# Interface substitutions in a nanobody designed against KhpA

The target is the RNA-binding protein KhpA from Myxococcia.

Target sequence: MNELVKTIVASIVDAPTEVRTFVVESGSTIVIELTVARDDIGKVIGRQGSMARSLRTILSNAATKLQRRSVLQIIE

Starting nanobody, numbered sequentially along the chain: QVQLVESGGGLVRPGGSLRLSCAASGSIADLFMVGWYRQAPGKQRELVARILNDGSIYYADSVKGRFTISRDNAKNAVYLQMNSLKPEDTAVYYCNAIDDSYYGRSYWGQGTQVTVSS

Here is the predicted structure of the unmutated complex.
Amino acid sequence: MNELVKTIVASIVDAPTEVRTFVVESGSTIVIELTVARDDIGKVIGRQGSMARSLRTILSNAATKLQRRSVLQIIE
Amino acid sequence: QVQLVESGGGLVRPGGSLRLSCAASGSIADLFMVGWYRQAPGKQRELVARILNDGSIYYADSVKGRFTISRDNAKNAVYLQMNSLKPEDTAVYYCNAIDDSYYGRSYWGQGTQVTVSS
Repeated sequence: MNELVKTIVASIVDAPTEVRTFVVESGSTIVIELTVARDDIGKVIGRQGSMARSLRTILSNAATKLQRRSVLQIIE
Repeated sequence: QVQLVESGGGLVRPGGSLRLSCAASGSIADLFMVGWYRQAPGKQRELVARILNDGSIYYADSVKGRFTISRDNAKNAVYLQMNSLKPEDTAVYYCNAIDDSYYGRSYWGQGTQVTVSS
């Protein structure tokens, strides 16, 4: 789950080596905390939040296959 | 919807203590996660501490042993007891919650300023 996020985000941002994920799990829920370079936050959010919504949809569908719930928290 | 309101910030000398409070408009017992983040001027917001719904607690390494997070479901509040404060702890502190919905909605308070200065 976190490696999927890192791979996608690293392909989008200008500073891929600054991409960090931290995973928190409780029950069937997985929270992925995503940190990127400050100047890359806009790329991860996207215009009107469109990139963030897409990332969340991809992760949610992947988590559902594992019978889990995913939460993506983008640290600004 | 959940609304979060922080309070308890202020000016304190190094070595001092403050207790931050976060009042929630919805029941915190139904939230997946509650916690505190902080943001110093010119820096990104960073995790300070959090409590998950299973009772697990996490602290940033920089605050371990000095800060204590707690919650009181009866008062519908989350607290951060900050002891042995250092100038490096100066920041705006934000309360954060993630609800237990399918996508896990995230909620932030307005922030409360903590300044540690001699």

All structures and changes in binding described here are computed rather than measured.

## 1. N53T/Y103W

In the starting nanobody, Asn53 of CDR2 hydrogen-bonds to the target's Ser26, and Tyr103 of CDR3 rests against the target's helical Ser60. In the model, N53T/Y103W appears to be neutral, so the starting design remains the parent. Thr53 has no stable contact, while Trp103 lies against target Arg56 and Thr57. The new packing may offset the lost bond, or neither may matter much.

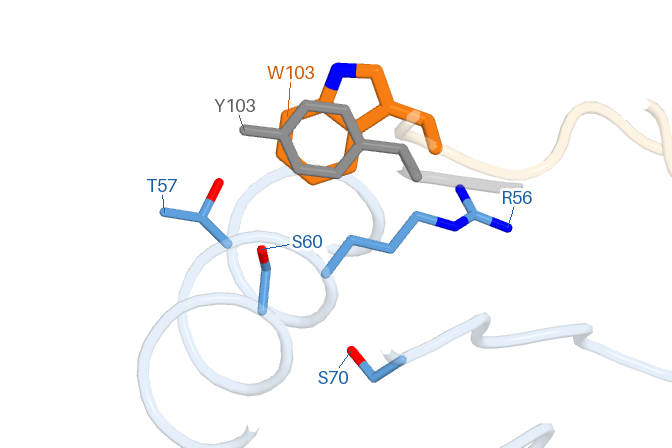
Y103W near target Arg56, Thr57 and Ser60, with the old side chain gray, the new one orange and target residues blue. Each close-up shows one of several predicted models, with close polar atoms joined by dashes; the description keeps to bonds found in a majority of the models.

## 2. Y102F

Y102F removes the hydroxyl from CDR3 Tyr102, which hydrogen-bonds to target Ser60 and Thr64. Once it is in the sequence, predicted affinity is essentially unchanged, and the parent is kept. Phe102 packs against Ser60; nanobody Ile98 gains contact with target Gln73 as nanobody Tyr37 loses its hydrogen bond there. The hydroxyl therefore seems dispensable.

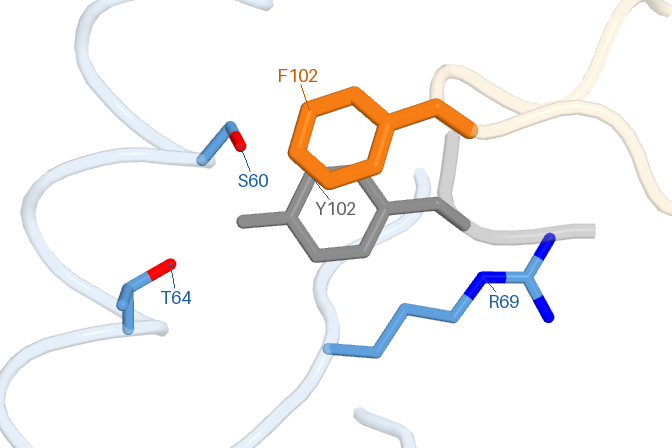
Y102F beside target Ser60, Thr64 and Arg69.

## 3. F32G/D99S

Phe32 of CDR1 covers the target's strand residues Ser26, Thr29 and Val31, whereas Asp99 of CDR3 only grazes target Arg69. Once F32G/D99S is introduced, the modelled interaction weakens, and the candidate is dropped. It cannot be placed reliably on the target. Losing the aromatic ring is a plausible cause, although the two substitutions cannot be separated.

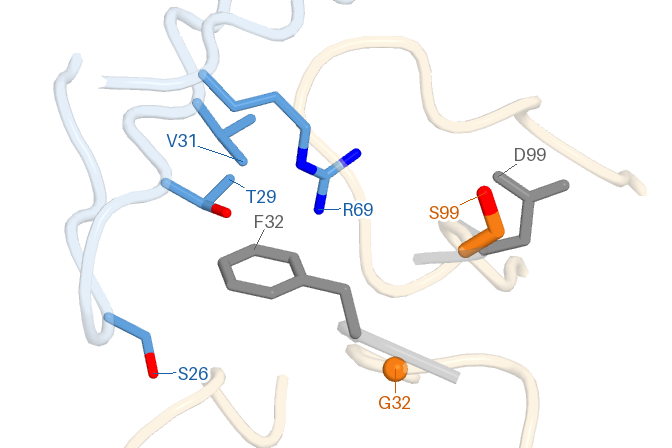
F32G/D99S superimposed on the parent's pose, with target Ser26, Thr29, Val31 and Arg69.

## 4. Y58H/Y103E

This candidate replaces CDR2 Tyr58, in marginal contact with target Val24, and CDR3 Tyr103, which leans on target Ser60. As a result of Y58H/Y103E, predicted affinity increases, and the candidate becomes the parent. His58 has no persistent partner and Glu103 only brushes target Val71, so direct contacts do not explain the gain. A negative charge may suit the target helix bearing Arg53 and Arg56.

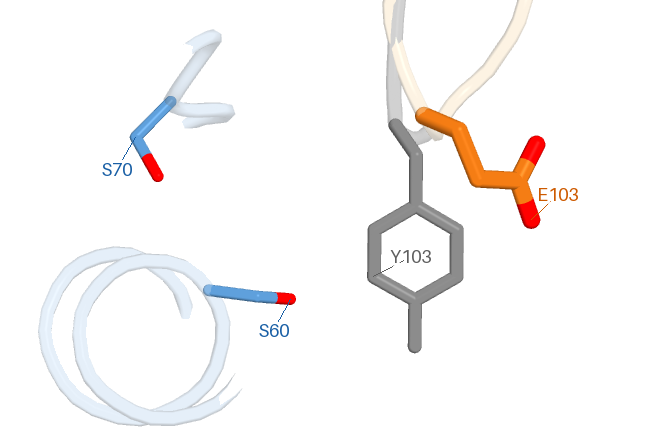
Y103E with target Ser60 and Ser70.

## 5. L52Q

Leu52 of CDR2 makes a hydrophobic contact with target Val24 in this parent. According to the model, L52Q appears to compromise binding, and the parent stands. No dependable bound arrangement emerges. In this setting, a polar amide may be a poor replacement for leucine against valine.

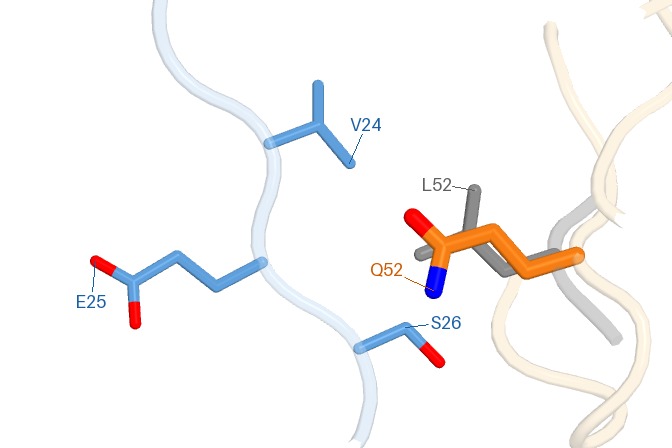
L52Q alongside target Val24, Glu25 and Ser26.

## 6. R50L/Y102F

Arg50 of CDR2 lies against target Val24 and forms a salt bridge with Glu33; CDR3 Tyr102 hydrogen-bonds to target Ser60 and Thr64 and packs against Arg69. Once R50L/Y102F is in the sequence, affinity is expected to be higher, and both substitutions are carried forward.

Leu50 keeps the Val24 contact without the salt bridge, and Phe102 only skims its former partners. Because Y102F alone is neutral in the starting design, R50L is the likelier contributor, perhaps because a compact nonpolar side chain fits the strand surface better. It is not tested alone, however.

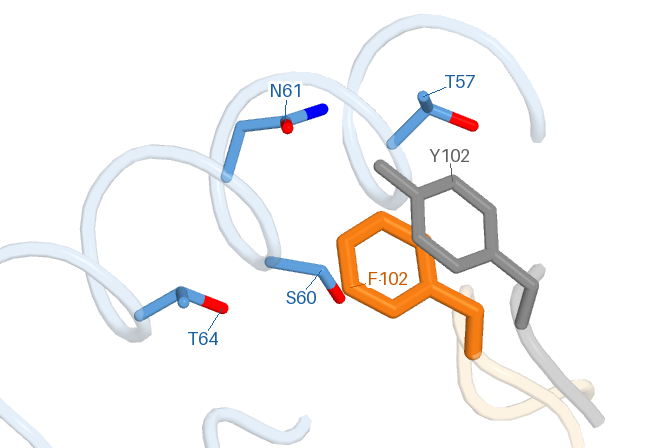
Y102F with the earlier nanobody superimposed on the new pose, near target Thr57, Ser60, Asn61 and Thr64.

## 7. L52Q

L52Q is now made in a parent whose Leu52 has only a glancing contact with target Ser26. Once it is introduced, the predicted interaction strengthens, giving a new parent.

Gln52 hydrogen-bonds to target Thr29. Nanobody Met33 and Leu47 settle against target Thr29 and Val24, respectively, and framework Gln39 bonds to the backbone of target Glu76, while framework Tyr37 leaves target Glu33. The contrast with candidate 5 suggests that R50L/Y102F shifts the interface, freeing position 52 from a packing role to take a polar one.

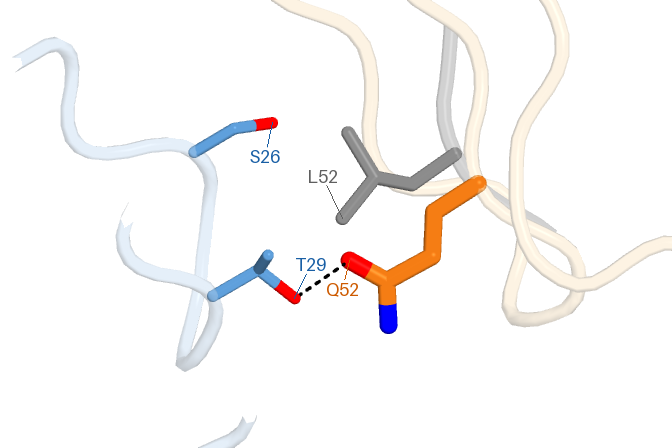
L52Q with target Ser26 and Thr29.

## 8. F32E

Nanobody Phe32 now sits against target Thr29, Arg69 and Val71. As a result of F32E, computed affinity decreases sharply, and the substitution is discarded. Glu32 retains only Arg69. Nanobody Asp100 loses its salt bridge to that arginine and Gln39 its bond to target Glu76, although nanobody Tyr37 and Asp99 gain hydrogen bonds. A carboxylate probably cannot replace the ring's nonpolar coverage, even beside a positive charge.

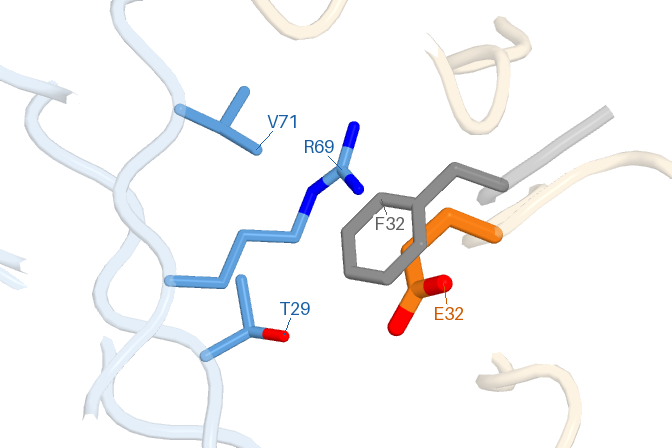
F32E among target Thr29, Arg69 and Val71.

## 9. I57V

I57V shortens CDR2 Ile57, which scarcely reaches target Ser26. In the prediction, it appears to be neutral and is not retained. Val57 makes no lasting contact, consistent with a peripheral position that contributes little.

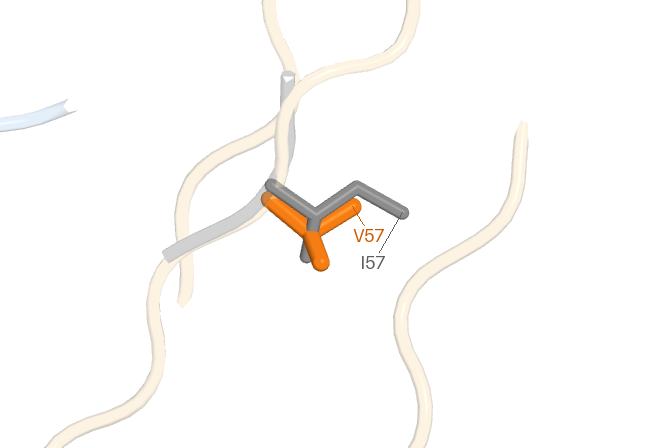
I57V, with no target residue near enough to be drawn.

## 10. F32L/L50I

This candidate alters nanobody Phe32, which covers target Thr29, Arg69 and Val71, and nanobody Leu50, now in light contact with target Val31. With F32L/L50I in the sequence, predicted affinity is far lower, and the parent is kept.

Leu32 contacts only Arg69, and Ile50 grazes Val24 and Val31. New contacts from nanobody Met33 to Val71 and from Tyr37 to target Glu33 evidently do not compensate. The resemblance to F32E points to the missing ring, though isoleucine's branching may also contribute.

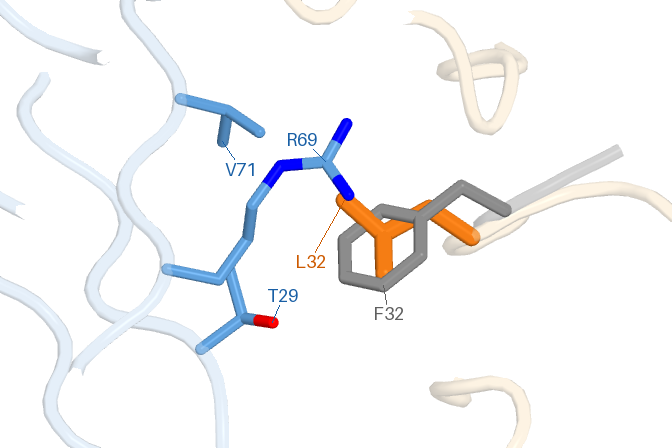
F32L with target Thr29, Arg69 and Val71.

## 11. G104D

Gly104 of CDR3 lies just within reach of target Arg56 and Arg69. Once G104D is introduced, the modelled interaction weakens greatly, and the candidate is set aside. Asp104 forms a salt bridge with Arg69, but nanobody Ser101 loses its backbone bond to that residue. Framework Tyr37 also loses its packing against target Gln73, and Gln39 its bond to target Glu76. Accommodating the ion pair may disturb the wider interface.

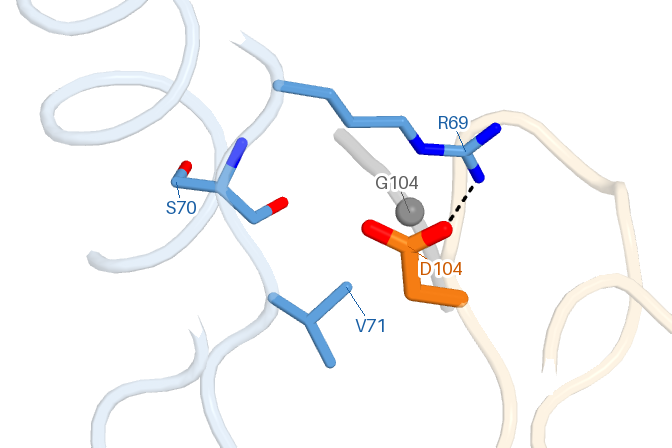
G104D beside target Arg69, Ser70 and Val71.

## 12. L50A/S101K

Nanobody Leu50 brushes target Val31, and the backbone of CDR3 Ser101 hydrogen-bonds to target Arg69. As a result of L50A/S101K, expected affinity falls steeply, and neither substitution is kept. The model finds no reliable pose, so any explanation is tentative: alanine may leave a gap, or lysine may be repelled by the target's arginines.

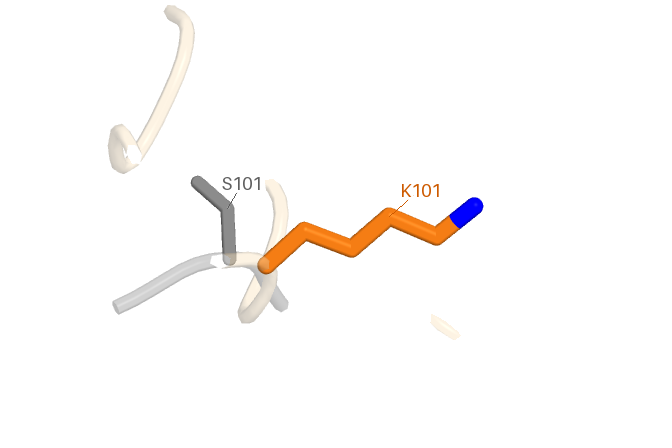
S101K superimposed on the parent's pose, with no target residue close enough to be shown.

## 13. S101N/E103R

Both substitutions fall in CDR3, where Ser101 bonds through its backbone to target Arg69 and Glu103 now rests against target Arg56. In the model, S101N/E103R appears to compromise binding severely, and the parent is unchanged. The bound geometry is uncertain. Charge reversal beside Arg56 is a reasonable suspect, but Asn101 could also alter the loop.

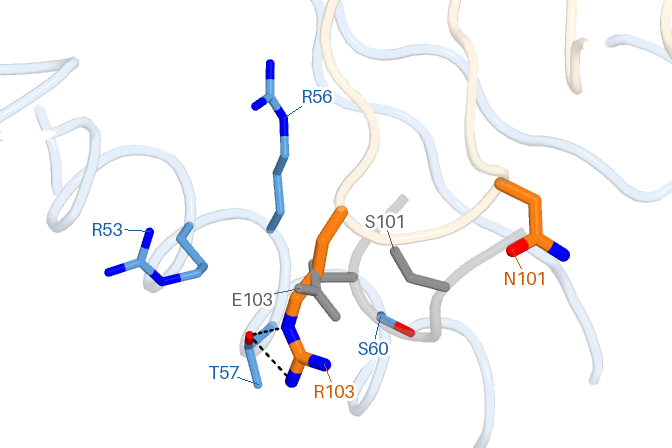
S101N/E103R with target Arg53, Arg56, Thr57 and Ser60.

## 14. L50R/S106D

This candidate restores arginine in place of nanobody Leu50, which grazes target Val31, and replaces CDR3 Ser106, a hydrogen-bond partner of target Gln73. Once L50R/S106D is in the sequence, affinity is predicted to be much lower, and the pair is rejected. No trustworthy pose is available. Arginine may no longer fit the rearranged interface, or aspartate may upset the bonding around Gln73.

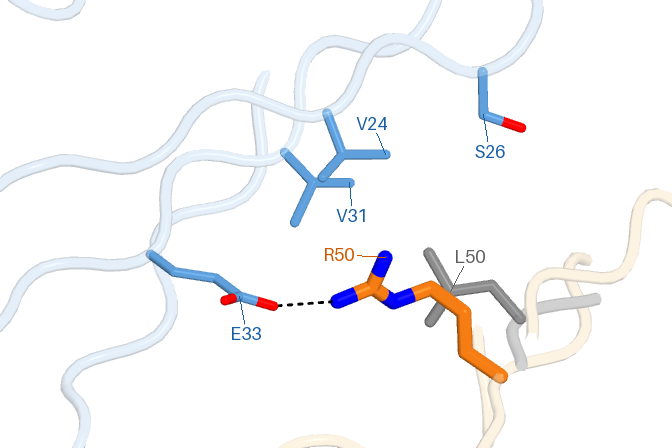
L50R near target Val24, Ser26, Val31 and Glu33.

## 15. E103W

E103W exchanges the nanobody glutamate lying against target Arg56 for a large aromatic residue. Once it is introduced, the computed interaction weakens markedly, so Glu103 stays.

Trp103 packs against target Arg53 and hydrogen-bonds to Thr57, while nanobody Phe102 trades target Asn61 for Thr57. Framework Tyr37 regains its bond to target Glu33 but loses packing with Gln73, and framework Gln39 releases target Glu76. Together with candidate 4, this suggests that an acidic side chain suits this basic helix better than an aromatic one.

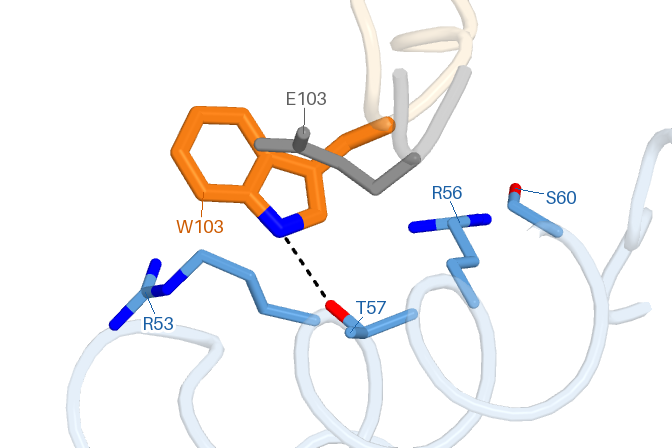
E103W beside target Arg53, Arg56, Thr57 and Ser60.

## 16. G104Y/R105N

In CDR3, Gly104 makes slight contact with target Arg56 and Arg69, and Arg105 with Arg56. As a result of G104Y/R105N, predicted affinity increases, and both substitutions are adopted.

Tyr104 packs against target Arg69 and Val71, while Asn105 skims Arg53 and Arg56. Nanobody Asp100 and Ser101 lose their bonds to Arg69, and Glu103 its packing against Arg56. Aromatic packing may outweigh these losses, and removing a positive charge near the helix may also help; neither effect is isolated.

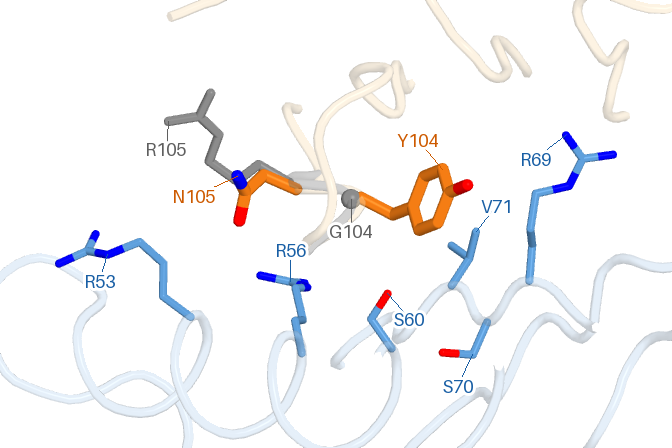
G104Y/R105N with target Arg53, Arg56, Arg69 and Val71.

## The resulting design

Candidate 16 is the best design overall. It carries R50L/L52Q/Y58H/Y102F/Y103E/G104Y/R105N and is predicted to bind far better than the starting nanobody, with a confidently modelled interface.

Final sequence: QVQLVESGGGLVRPGGSLRLSCAASGSIADLFMVGWYRQAPGKQRELVALIQNDGSIHYADSVKGRFTISRDNAKNAVYLQMNSLKPEDTAVYYCNAIDDSFEYNSYWGQGTQVTVSS

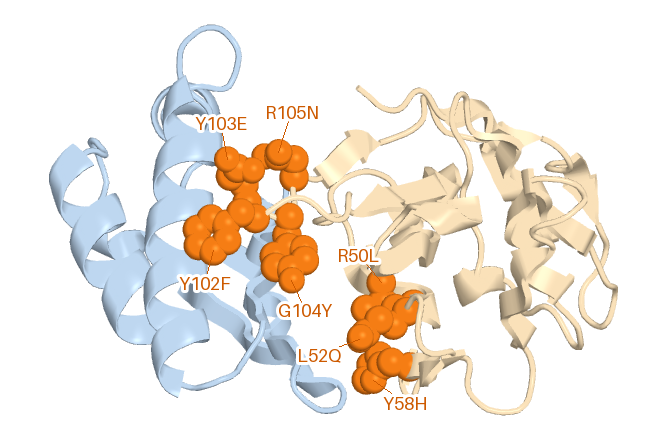
The whole final complex, with the target pale blue, the nanobody pale orange and side chains that differ from the start as orange spheres.

## What KhpA asks of a binder

On the target's strands, the predictions favor aromatic coverage of Thr29, Arg69 and Val71. Nanobody Phe32 is the best-supported example, joined by Tyr104 and the aliphatic Ile98. Nanobody Met33, Leu47 and His58 extend the packing over target Val31 and Val24. Leucine is favored at nanobody position 50, though only on evidence from paired substitutions, and Gln52 helps once Leu50 and Phe102 are present.

Neutral polar groups complete this surface: nanobody Tyr37, Asn96 and Ser106 hydrogen-bond to target Gln73, against which framework Trp108 packs, while framework Gln39 and Arg45 engage the backbone of target Glu76. Along the target's arginine-bearing helix, the predictions favor glutamate at nanobody position 103 and accept a ring without a hydroxyl at 102.

The predictions disfavor removing the ring at nanobody position 32, replacing Glu103 with tryptophan, placing aspartate at 104 and, less certainly, adding positive charge at 50, 101 or 103. They favor keeping the broad packing intact over gaining an isolated salt bridge or hydrogen bond.